Side-chain replacements in a minibinder against coenzyme PQQ synthesis protein D

The target was coenzyme PQQ synthesis protein D from Gammaproteobacteria, or possibly one domain of it: MKPSETLPNPVLLQRLAINESGFIFDPVSGRSFTVNESGLALLHLMMQEMSVTGIIEELADEWDLEPRQAERDLLDFSAELRKAFHG

The starting design was a 93-residue minibinder: GKRLKYFFLKEISEEELIEAIEENREFIREMAEAALENGSVENLRRLHKLYAEFLKALKGKSSKEAAEEIKKDFEDIFELLKEAREKIIEELQ

This is the structural model for those sequences.
């Protein structure tokens, strides 16, 4: 699984205004979003430019998820982020 | 479905964003800083309008003394956005 083909572009994520309550503002599109606590944690992992494998391991450990489930959740959430933040 | 969804992203309206700003005034500065680094002239203009709506909402919910203090804070942000918009326009020419 390749990070550049799966994960949102980290430059696009780094442009966002994000607060601890899960509010997100994209200054390029002018659109705003909310994200839940687990989604916020996942966003921060992606912004650290971790490998896909590293993120999966962290999700499985932190949320007590089976690795296959963590992989599917990562892919699904990544697709949502790519749609929201165009990249 | 049968699978639990742990990670949620939801687009929100301007009304929901104004409510978030009322609860967390620091987010306004974060939005302004992001817009200054990465925003377009049009989105800076939109943010100016949003701040105006936010100030109107504050007057209805705060004491007059508290509202006046908050207004002064936001006037600084408002001027920064205006200056940034003009600077971006100059750079595009």

The binder met the target in two regions. Near its N terminus, Phe7 lay against the target's helices, among Leu42, Leu59, Trp63 and Phe77. Binder Arg3 formed salt bridges with target Asp73 and Asp76, and binder Lys5 with Glu80. Binder residues 8 to 12 made backbone hydrogen bonds along the target's Ser32 to Asn36 stretch. In the second region, the binder's first two helices faced the target's strands and loops between Arg15 and Ser32.

All structures and effects on binding described here were computed, and none was measured. Each candidate was made from the best design so far and compared with it.

Candidate 1. Following N38G+R46Y, the target was predicted to be bound less well than by the starting design. Position 38, on the binder's first helix, lost its contact with target Arg15. On the second helix, Tyr46 lay against target Ala17, Phe25 and Pro27, where Arg46 had touched Gly30. Binder Asn24 gained hydrogen bonds to target Asn19 and Ser21, but binder Leu17, Phe27 and Ala34 each lost contact. Neither replacement could be blamed alone, and both were dropped.

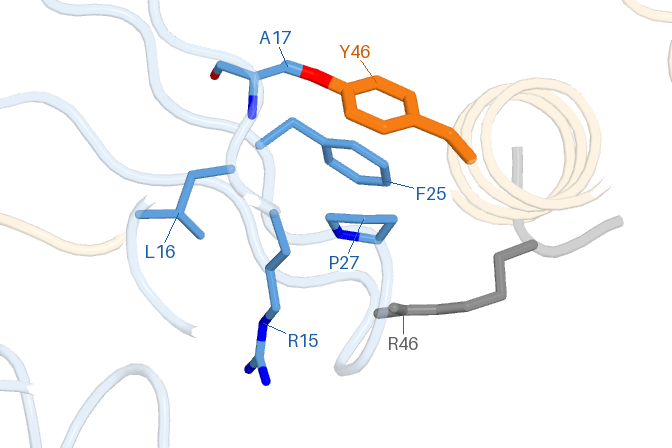
R46Y near target Ala17, Phe25 and Pro27, with the old binder laid onto the new pose, the old side chain gray, the new one orange and target residues blue. The close-ups each come from a single predicted structure, whose polar contacts are dashed; a bond that most other predictions lack is treated as absent in the text.

Candidate 2. A34Y was evaluated next and gave a far looser predicted binder. Ala34, on the first helix, had rested against target Pro27, and the variant could not be placed reliably on the target. A spot that suited a methyl group probably lacked room for an aromatic ring, so alanine stayed.

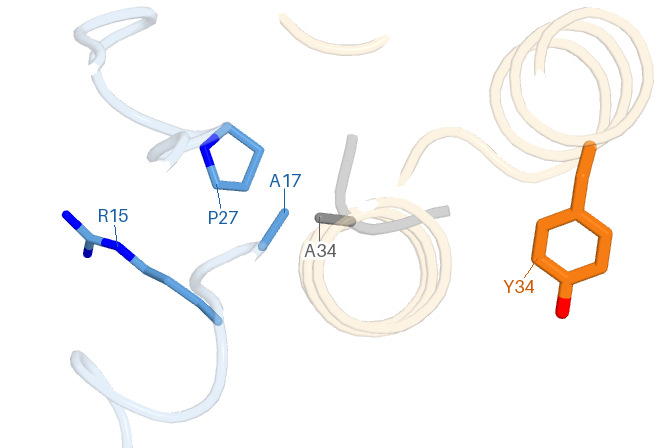
A34Y near target Arg15, Ala17 and Pro27, with the variant laid onto the earlier design's pose.

Candidate 3. Set against the starting design, L17T bound more weakly in the model and was discarded. Both side chains touched target Ser32 from the first helix, so the contacts did not explain the loss. Threonine is smaller, more polar and less suited to helices than leucine, which may have unsettled the binder itself.

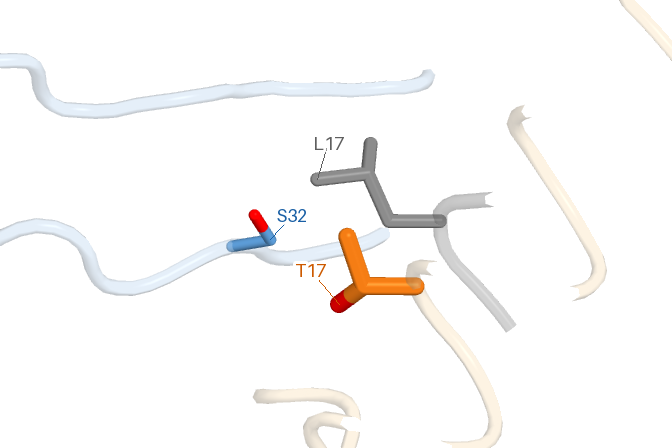
L17T beside target Ser32.

Candidate 4. In the computational screen, L17H was predicted to weaken binding greatly. Where leucine had touched target Ser32, histidine left no dependable model of the complex. With threonine also faring poorly, this position appeared to prefer an aliphatic side chain to a polar one, and Leu17 remained.

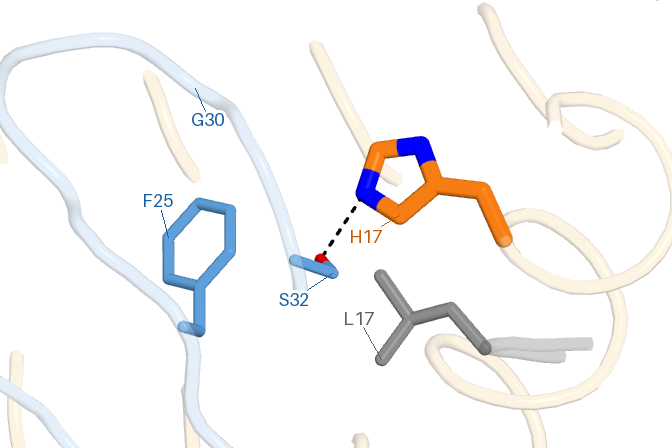
L17H with target Phe25, Gly30 and Ser32.

Candidate 5. Modelling L9N suggested far poorer binding. Leu9, on the binder's strand, had nestled against target Phe33 and Leu81, and with asparagine the binder's placement became uncertain. An amide between these hydrophobic residues would probably give up water without finding hydrogen-bond partners. Leucine was kept.

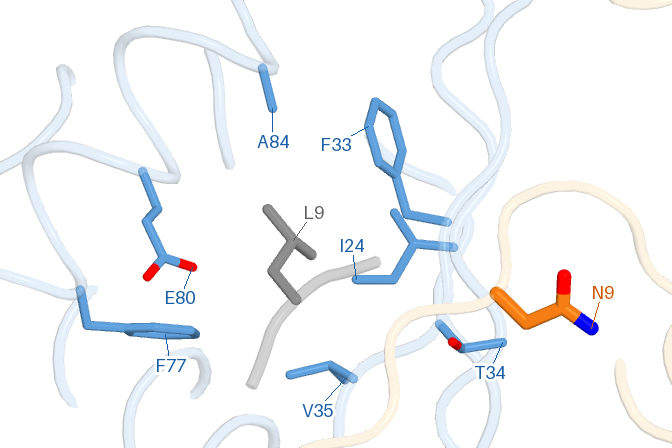
L9N near target Phe33, Val35 and Phe77, with the variant laid onto the earlier design's pose.

Candidate 6. Following N38D, the target was expected to be bound better, and this became the best design so far. Asn38 had touched target Arg15, whereas Asp38 had no lasting partner. Binder Asn24 gained hydrogen bonds to target Asn19 and Ser21 and a contact with Phe23, while binder Leu17, Phe27 and Met31 each lost contact. The first helix seemed to have shifted, but candidate 1 had shown the same Asn24 gains, so these could not fully explain the improvement.

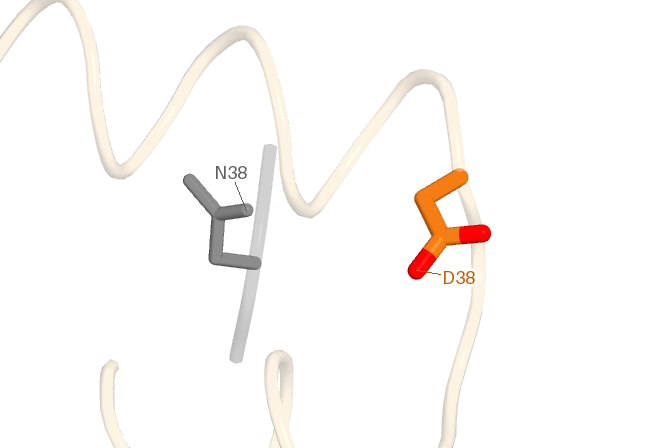
N38D, with the old binder laid onto the new pose and no target residue close enough to be drawn.

Candidate 7. The pair K2S+F8V gave a tighter predicted binder, and both replacements were carried forward. Position 2, in the N-terminal loop, had no persistent target contact before or after. Val8 preserved the backbone hydrogen bonds and contact that Phe8 had made with target Asn36, so the ring appeared dispensable. Farther away, binder Arg46 gained a hydrogen bond to the backbone of target Gln14, and binder Glu53 reached Phe25. Which replacement helped was unresolved.

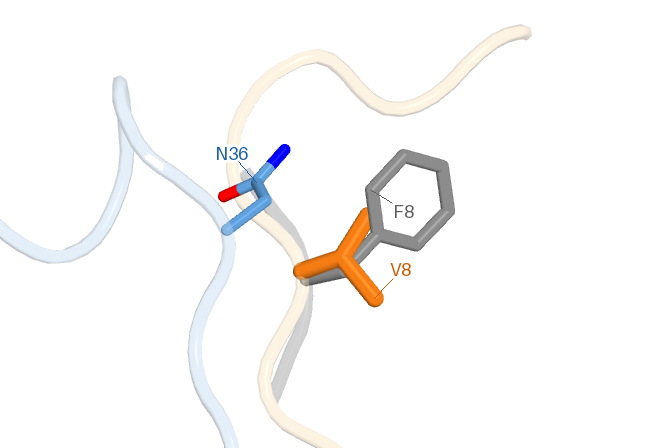
F8V beside target Asn36.

Candidate 8. Compared with the best design so far, R46W+L50Y bound far more weakly in the model and was set aside. On the second helix, Trp46 touched target Phe25 and Pro27 but lost arginine's hydrogen bonds to the Gln14 and Arg15 backbone. Tyr50 kept leucine's contact with target Phe25 and added a hydrogen bond to Ser32. Binder Asn24 lost its bond to target Ser21. Two larger rings may have crowded the surface around target Phe25.

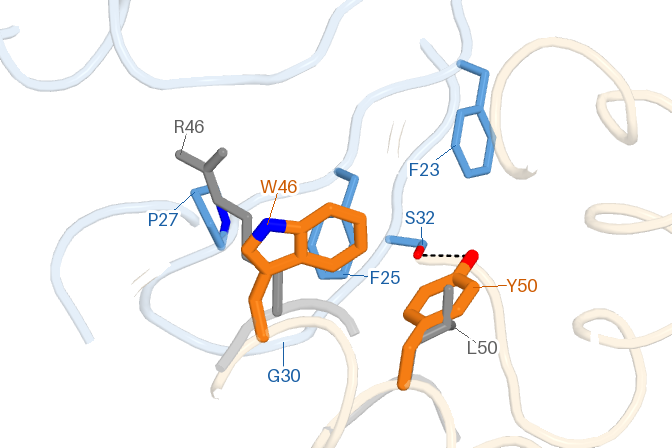
R46W+L50Y near target Phe25, Pro27 and Ser32, with the old binder laid onto the new pose.

Candidate 9. E42D+E53D was predicted to weaken binding sharply and was not kept. Both replacements shortened acidic side chains on the second helix. Glu42 had grazed target Gln14 and Arg15, while Asp42 held no contact. Glu53 had lain against target Phe25 and Gly30, while Asp53 only brushed Gly30. Binder Lys49 also left target Phe25. With charge unchanged, shorter reach or aspartate's lower helix preference was a plausible cause.

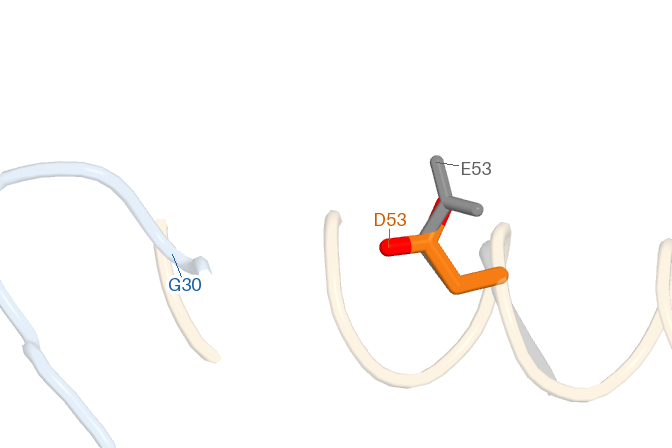
E53D beside target Gly30, with the old binder laid onto the new pose.

Candidate 10. Modelling K10T+A20W suggested much poorer binding, and the pair was dropped. Thr10 retained lysine's backbone hydrogen bond with target Thr34, and Trp20, like alanine, touched target Phe23 from the first helix. However, binder Asn24 lost target Ser21, and binder Met31 lost Ala17. The bulky indole may have displaced that helix, although threonine's part was not separated out.

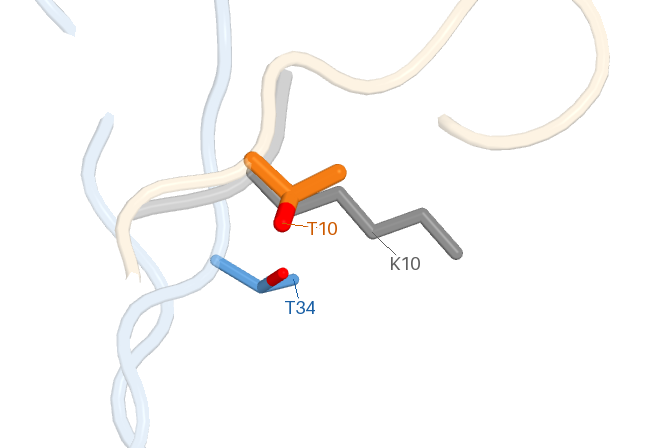
K10T beside target Thr34.

Candidate 11. Following K10D+N24Y, the target was predicted to be bound far less well, and neither replacement was retained. Lys10 had paired with the backbone of target Thr34, and Asn24 had hydrogen-bonded to target Asn19 and Ser21. No trustworthy arrangement emerged for the variant. Aspartate suits strands poorly and tyrosine could hardly mimic a compact amide, so either could have been responsible.

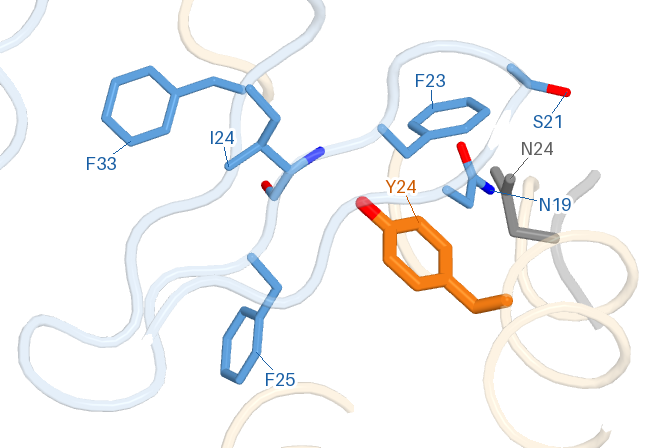
N24Y with target Asn19, Ser21 and Phe23.

Candidate 12. E11K+F27W gave a binder predicted to be about as tight as the best design so far, which stayed unchanged. On the strand, Lys11 still touched target Arg31 and Phe33, but the salt bridge to Arg31 became a meeting of like charges. On the first helix, Trp27 kept phenylalanine's contacts with target Ala17, Ile18 and Asn19 and added Phe23. Either both replacements were tolerated or their effects offset each other.

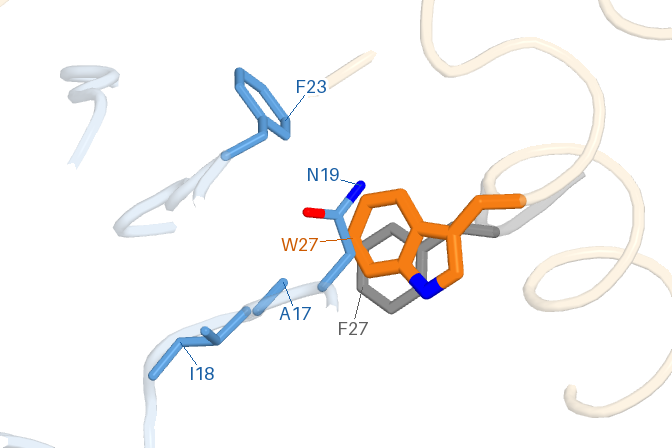
F27W with target Ala17, Ile18, Asn19 and Phe23.

Candidate 13. Against the best design so far, N43T+R46G bound more tightly in the model and took its place. On the second helix, Asn43 had by then no regular partner, whereas Thr43 rested against target Pro27. Gly46 gave up arginine's hydrogen bonds to the target backbone and only skimmed Phe25, Pro27 and Gly30. Binder Leu9, Ile28 and Met31 gained contacts with target Leu81, Phe23 and Phe25, respectively, though a few other contacts lapsed. Removing bulk may have let the helices settle closer, but the credit belonged to the pair.

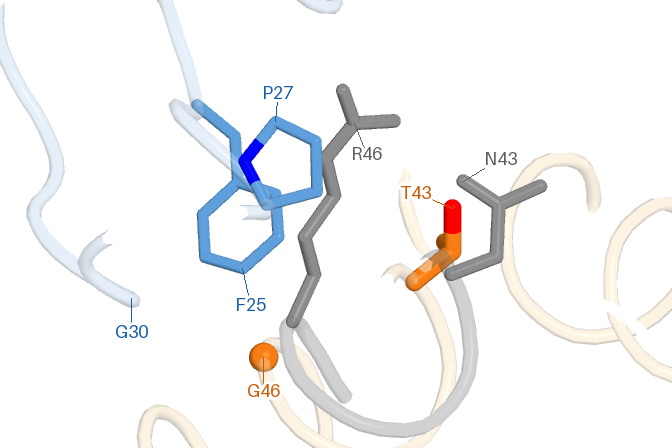
N43T+R46G near target Phe25, Pro27 and Gly30, with the old binder laid onto the new pose.

Candidate 14. In the screen, L50M was predicted to leave binding essentially unchanged, so leucine stayed. Both residues lay against target Phe25, and binder Lys49 merely moved its hydrogen bond from the backbone of target Ser29 to that of Val28. A flexible hydrophobic side chain of similar size apparently served equally well.

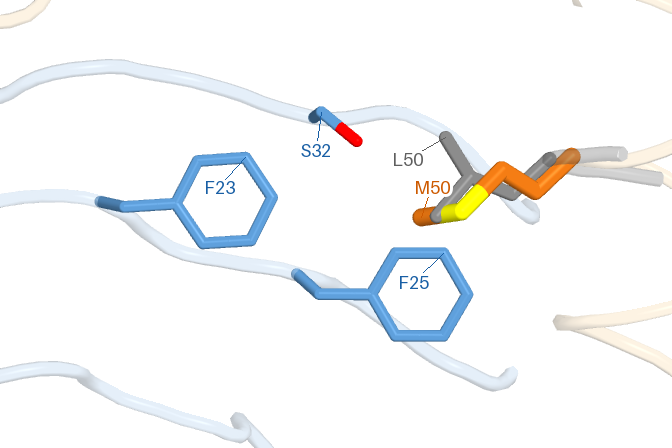
L50M with target Phe23, Phe25 and Ser32.

Candidate 15. Modelling N24D suggested poorer binding, and it was rejected. Asp24 kept the hydrogen bond to target Asn19 but lost asparagine's bond to Ser21 and its contact with Phe23. At the other end of the site, binder Tyr6 gained contacts, while Phe7 lost target Trp63 and Leu9 lost Leu81. An amide both donates and accepts hydrogen bonds, whereas a carboxylate only accepts them, which may explain the preference.

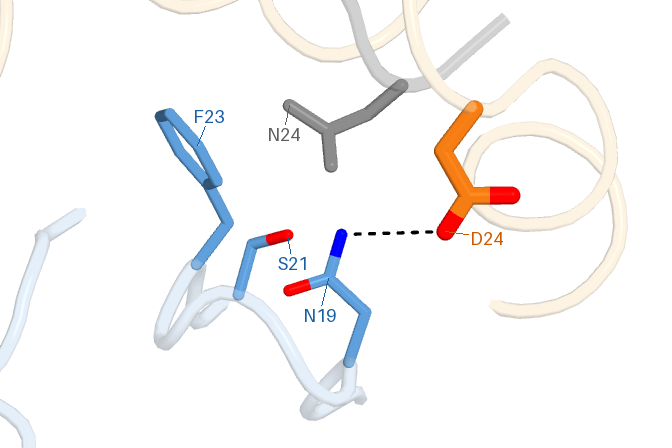
N24D with target Asn19, Ser21 and Phe23.

Candidate 16. Following K10R+I12V, the target was expected to be bound about as well as before, and the pair was not adopted. Both positions kept their backbone hydrogen bonds, Arg10 with target Thr34 and Val12 with Ser32. The shorter valine still touched target Phe33 but no longer reached Phe23 or Thr34, and binder Arg3 lost its salt bridge to target Asp76. The preserved backbone pairing probably cushioned these conservative changes.

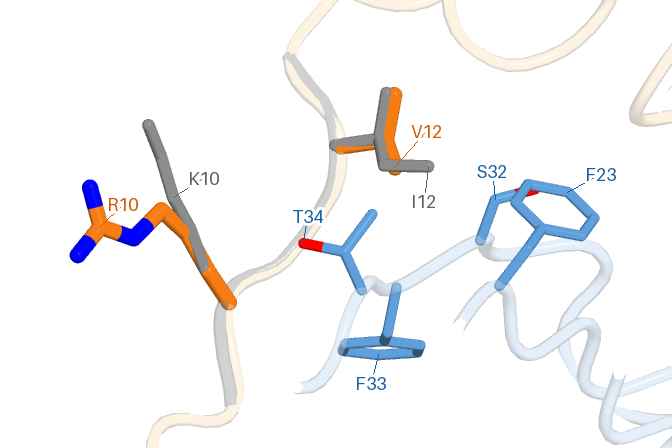
K10R+I12V with target Phe23, Ser32, Phe33 and Thr34.

Candidate 17. E11S+F27V produced a far looser predicted binder and was discarded. Ser11 lost glutamate's salt bridge with target Arg31 and barely reached the target's strand. Phe27 had covered target Ala17, Ile18, Asn19 and Phe23, whereas Val27 held none of them. Nearby, binder Asn24 lost target Ser21 and binder Ile28 lost Phe23. Valine seemed too short to span this patch, though this pair alone could not apportion the loss.

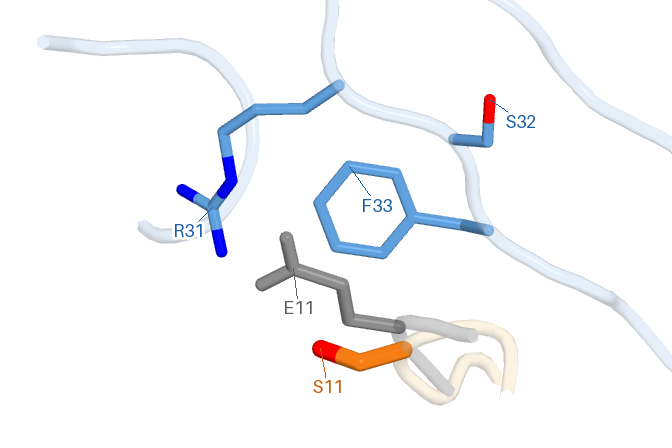
E11S with target Arg31, Ser32 and Phe33.

Candidate 18. Compared with the best design so far, F27Q+I28Y bound much more weakly in the model and was dropped. Gln27 reached target Ala17 and Phe23 but missed Ile18 and Asn19. Tyr28 kept isoleucine's contact with target Phe23, adding Phe25 and a hydrogen bond to Ser32. Meanwhile, binder Phe7, Leu9 and Asn24 lost target Trp63, Leu81 and Ser21, respectively. A ring at position 28 apparently could not replace the one at 27, and may itself have intruded.

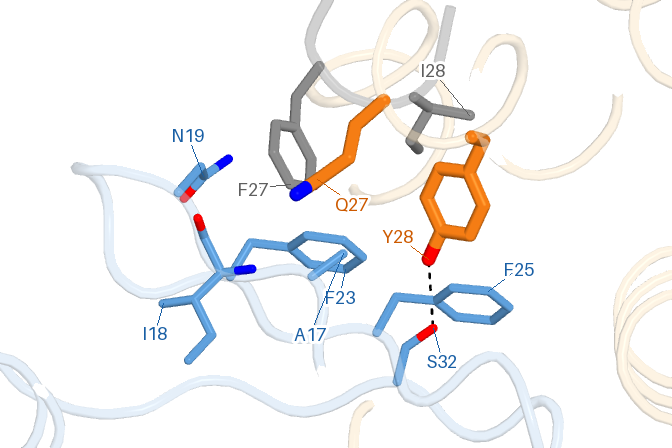
F27Q+I28Y with target Ala17, Phe23, Phe25 and Ser32.

Candidate 19. K10R+E11S was predicted to leave binding about the same and was not carried forward. Arg10 kept the backbone bond with target Thr34 and also leaned against that residue. Ser11 touched target Phe33 but lacked the salt bridge to Arg31. That bridge thus appeared dispensable, at least beside Arg10, pointing to F27V as the likelier cause of the loss in candidate 17.

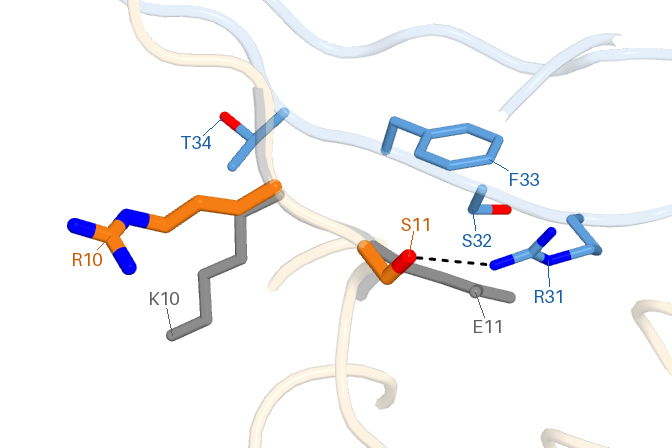
K10R+E11S with target Arg31, Ser32, Phe33 and Thr34.

The best design overall was candidate 13, which carried K2S+F8V+N38D+N43T+R46G. Its interface was modelled with confidence, and it was predicted to bind far better than the starting design: GSRLKYFVLKEISEEELIEAIEENREFIREMAEAALEDGSVETLRGLHKLYAEFLKALKGKSSKEAAEEIKKDFEDIFELLKEAREKIIEELQ

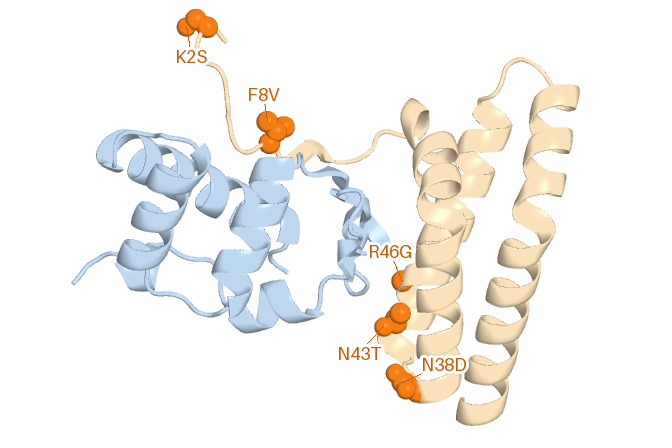
The whole final complex, with the target pale blue, the binder pale orange and side chains that differ from the start as orange spheres.

For this target, the predictions favored a backbone-paired strand flanked by hydrophobic contacts. Binder residues 8, 10 and 12 paired with target Asn36, Thr34 and Ser32, and tolerated some side-chain variation, as did position 11. Position 9 favored hydrophobic leucine, which finally lay against target Phe33, Leu81 and Phe85. Binder Phe7 among the target's helices, and the salt bridges from Arg3 and Lys5, persisted but were never tested by replacement.

On the binder's first helix, the predictions favored an aromatic residue at 27, across target Ala17 to Asn19 and Phe23, and asparagine at 24 for target Asn19 and Ser21. They also preferred leucine at 17, alanine at 34 and aspartate at 38. On the second helix, they favored Thr43 together with Gly46 beside target Pro27, and leucine or methionine at 50 against target Phe25.

The changes to avoid were polar residues at binder positions 9 and 17, aspartate at 24 and tyrosine at 34. Paired replacements also cautioned against losing the ring at 27, shortening the glutamates at 42 and 53, or adding large rings at 20, 24, 28, 46 and 50, even where those rings made new contacts.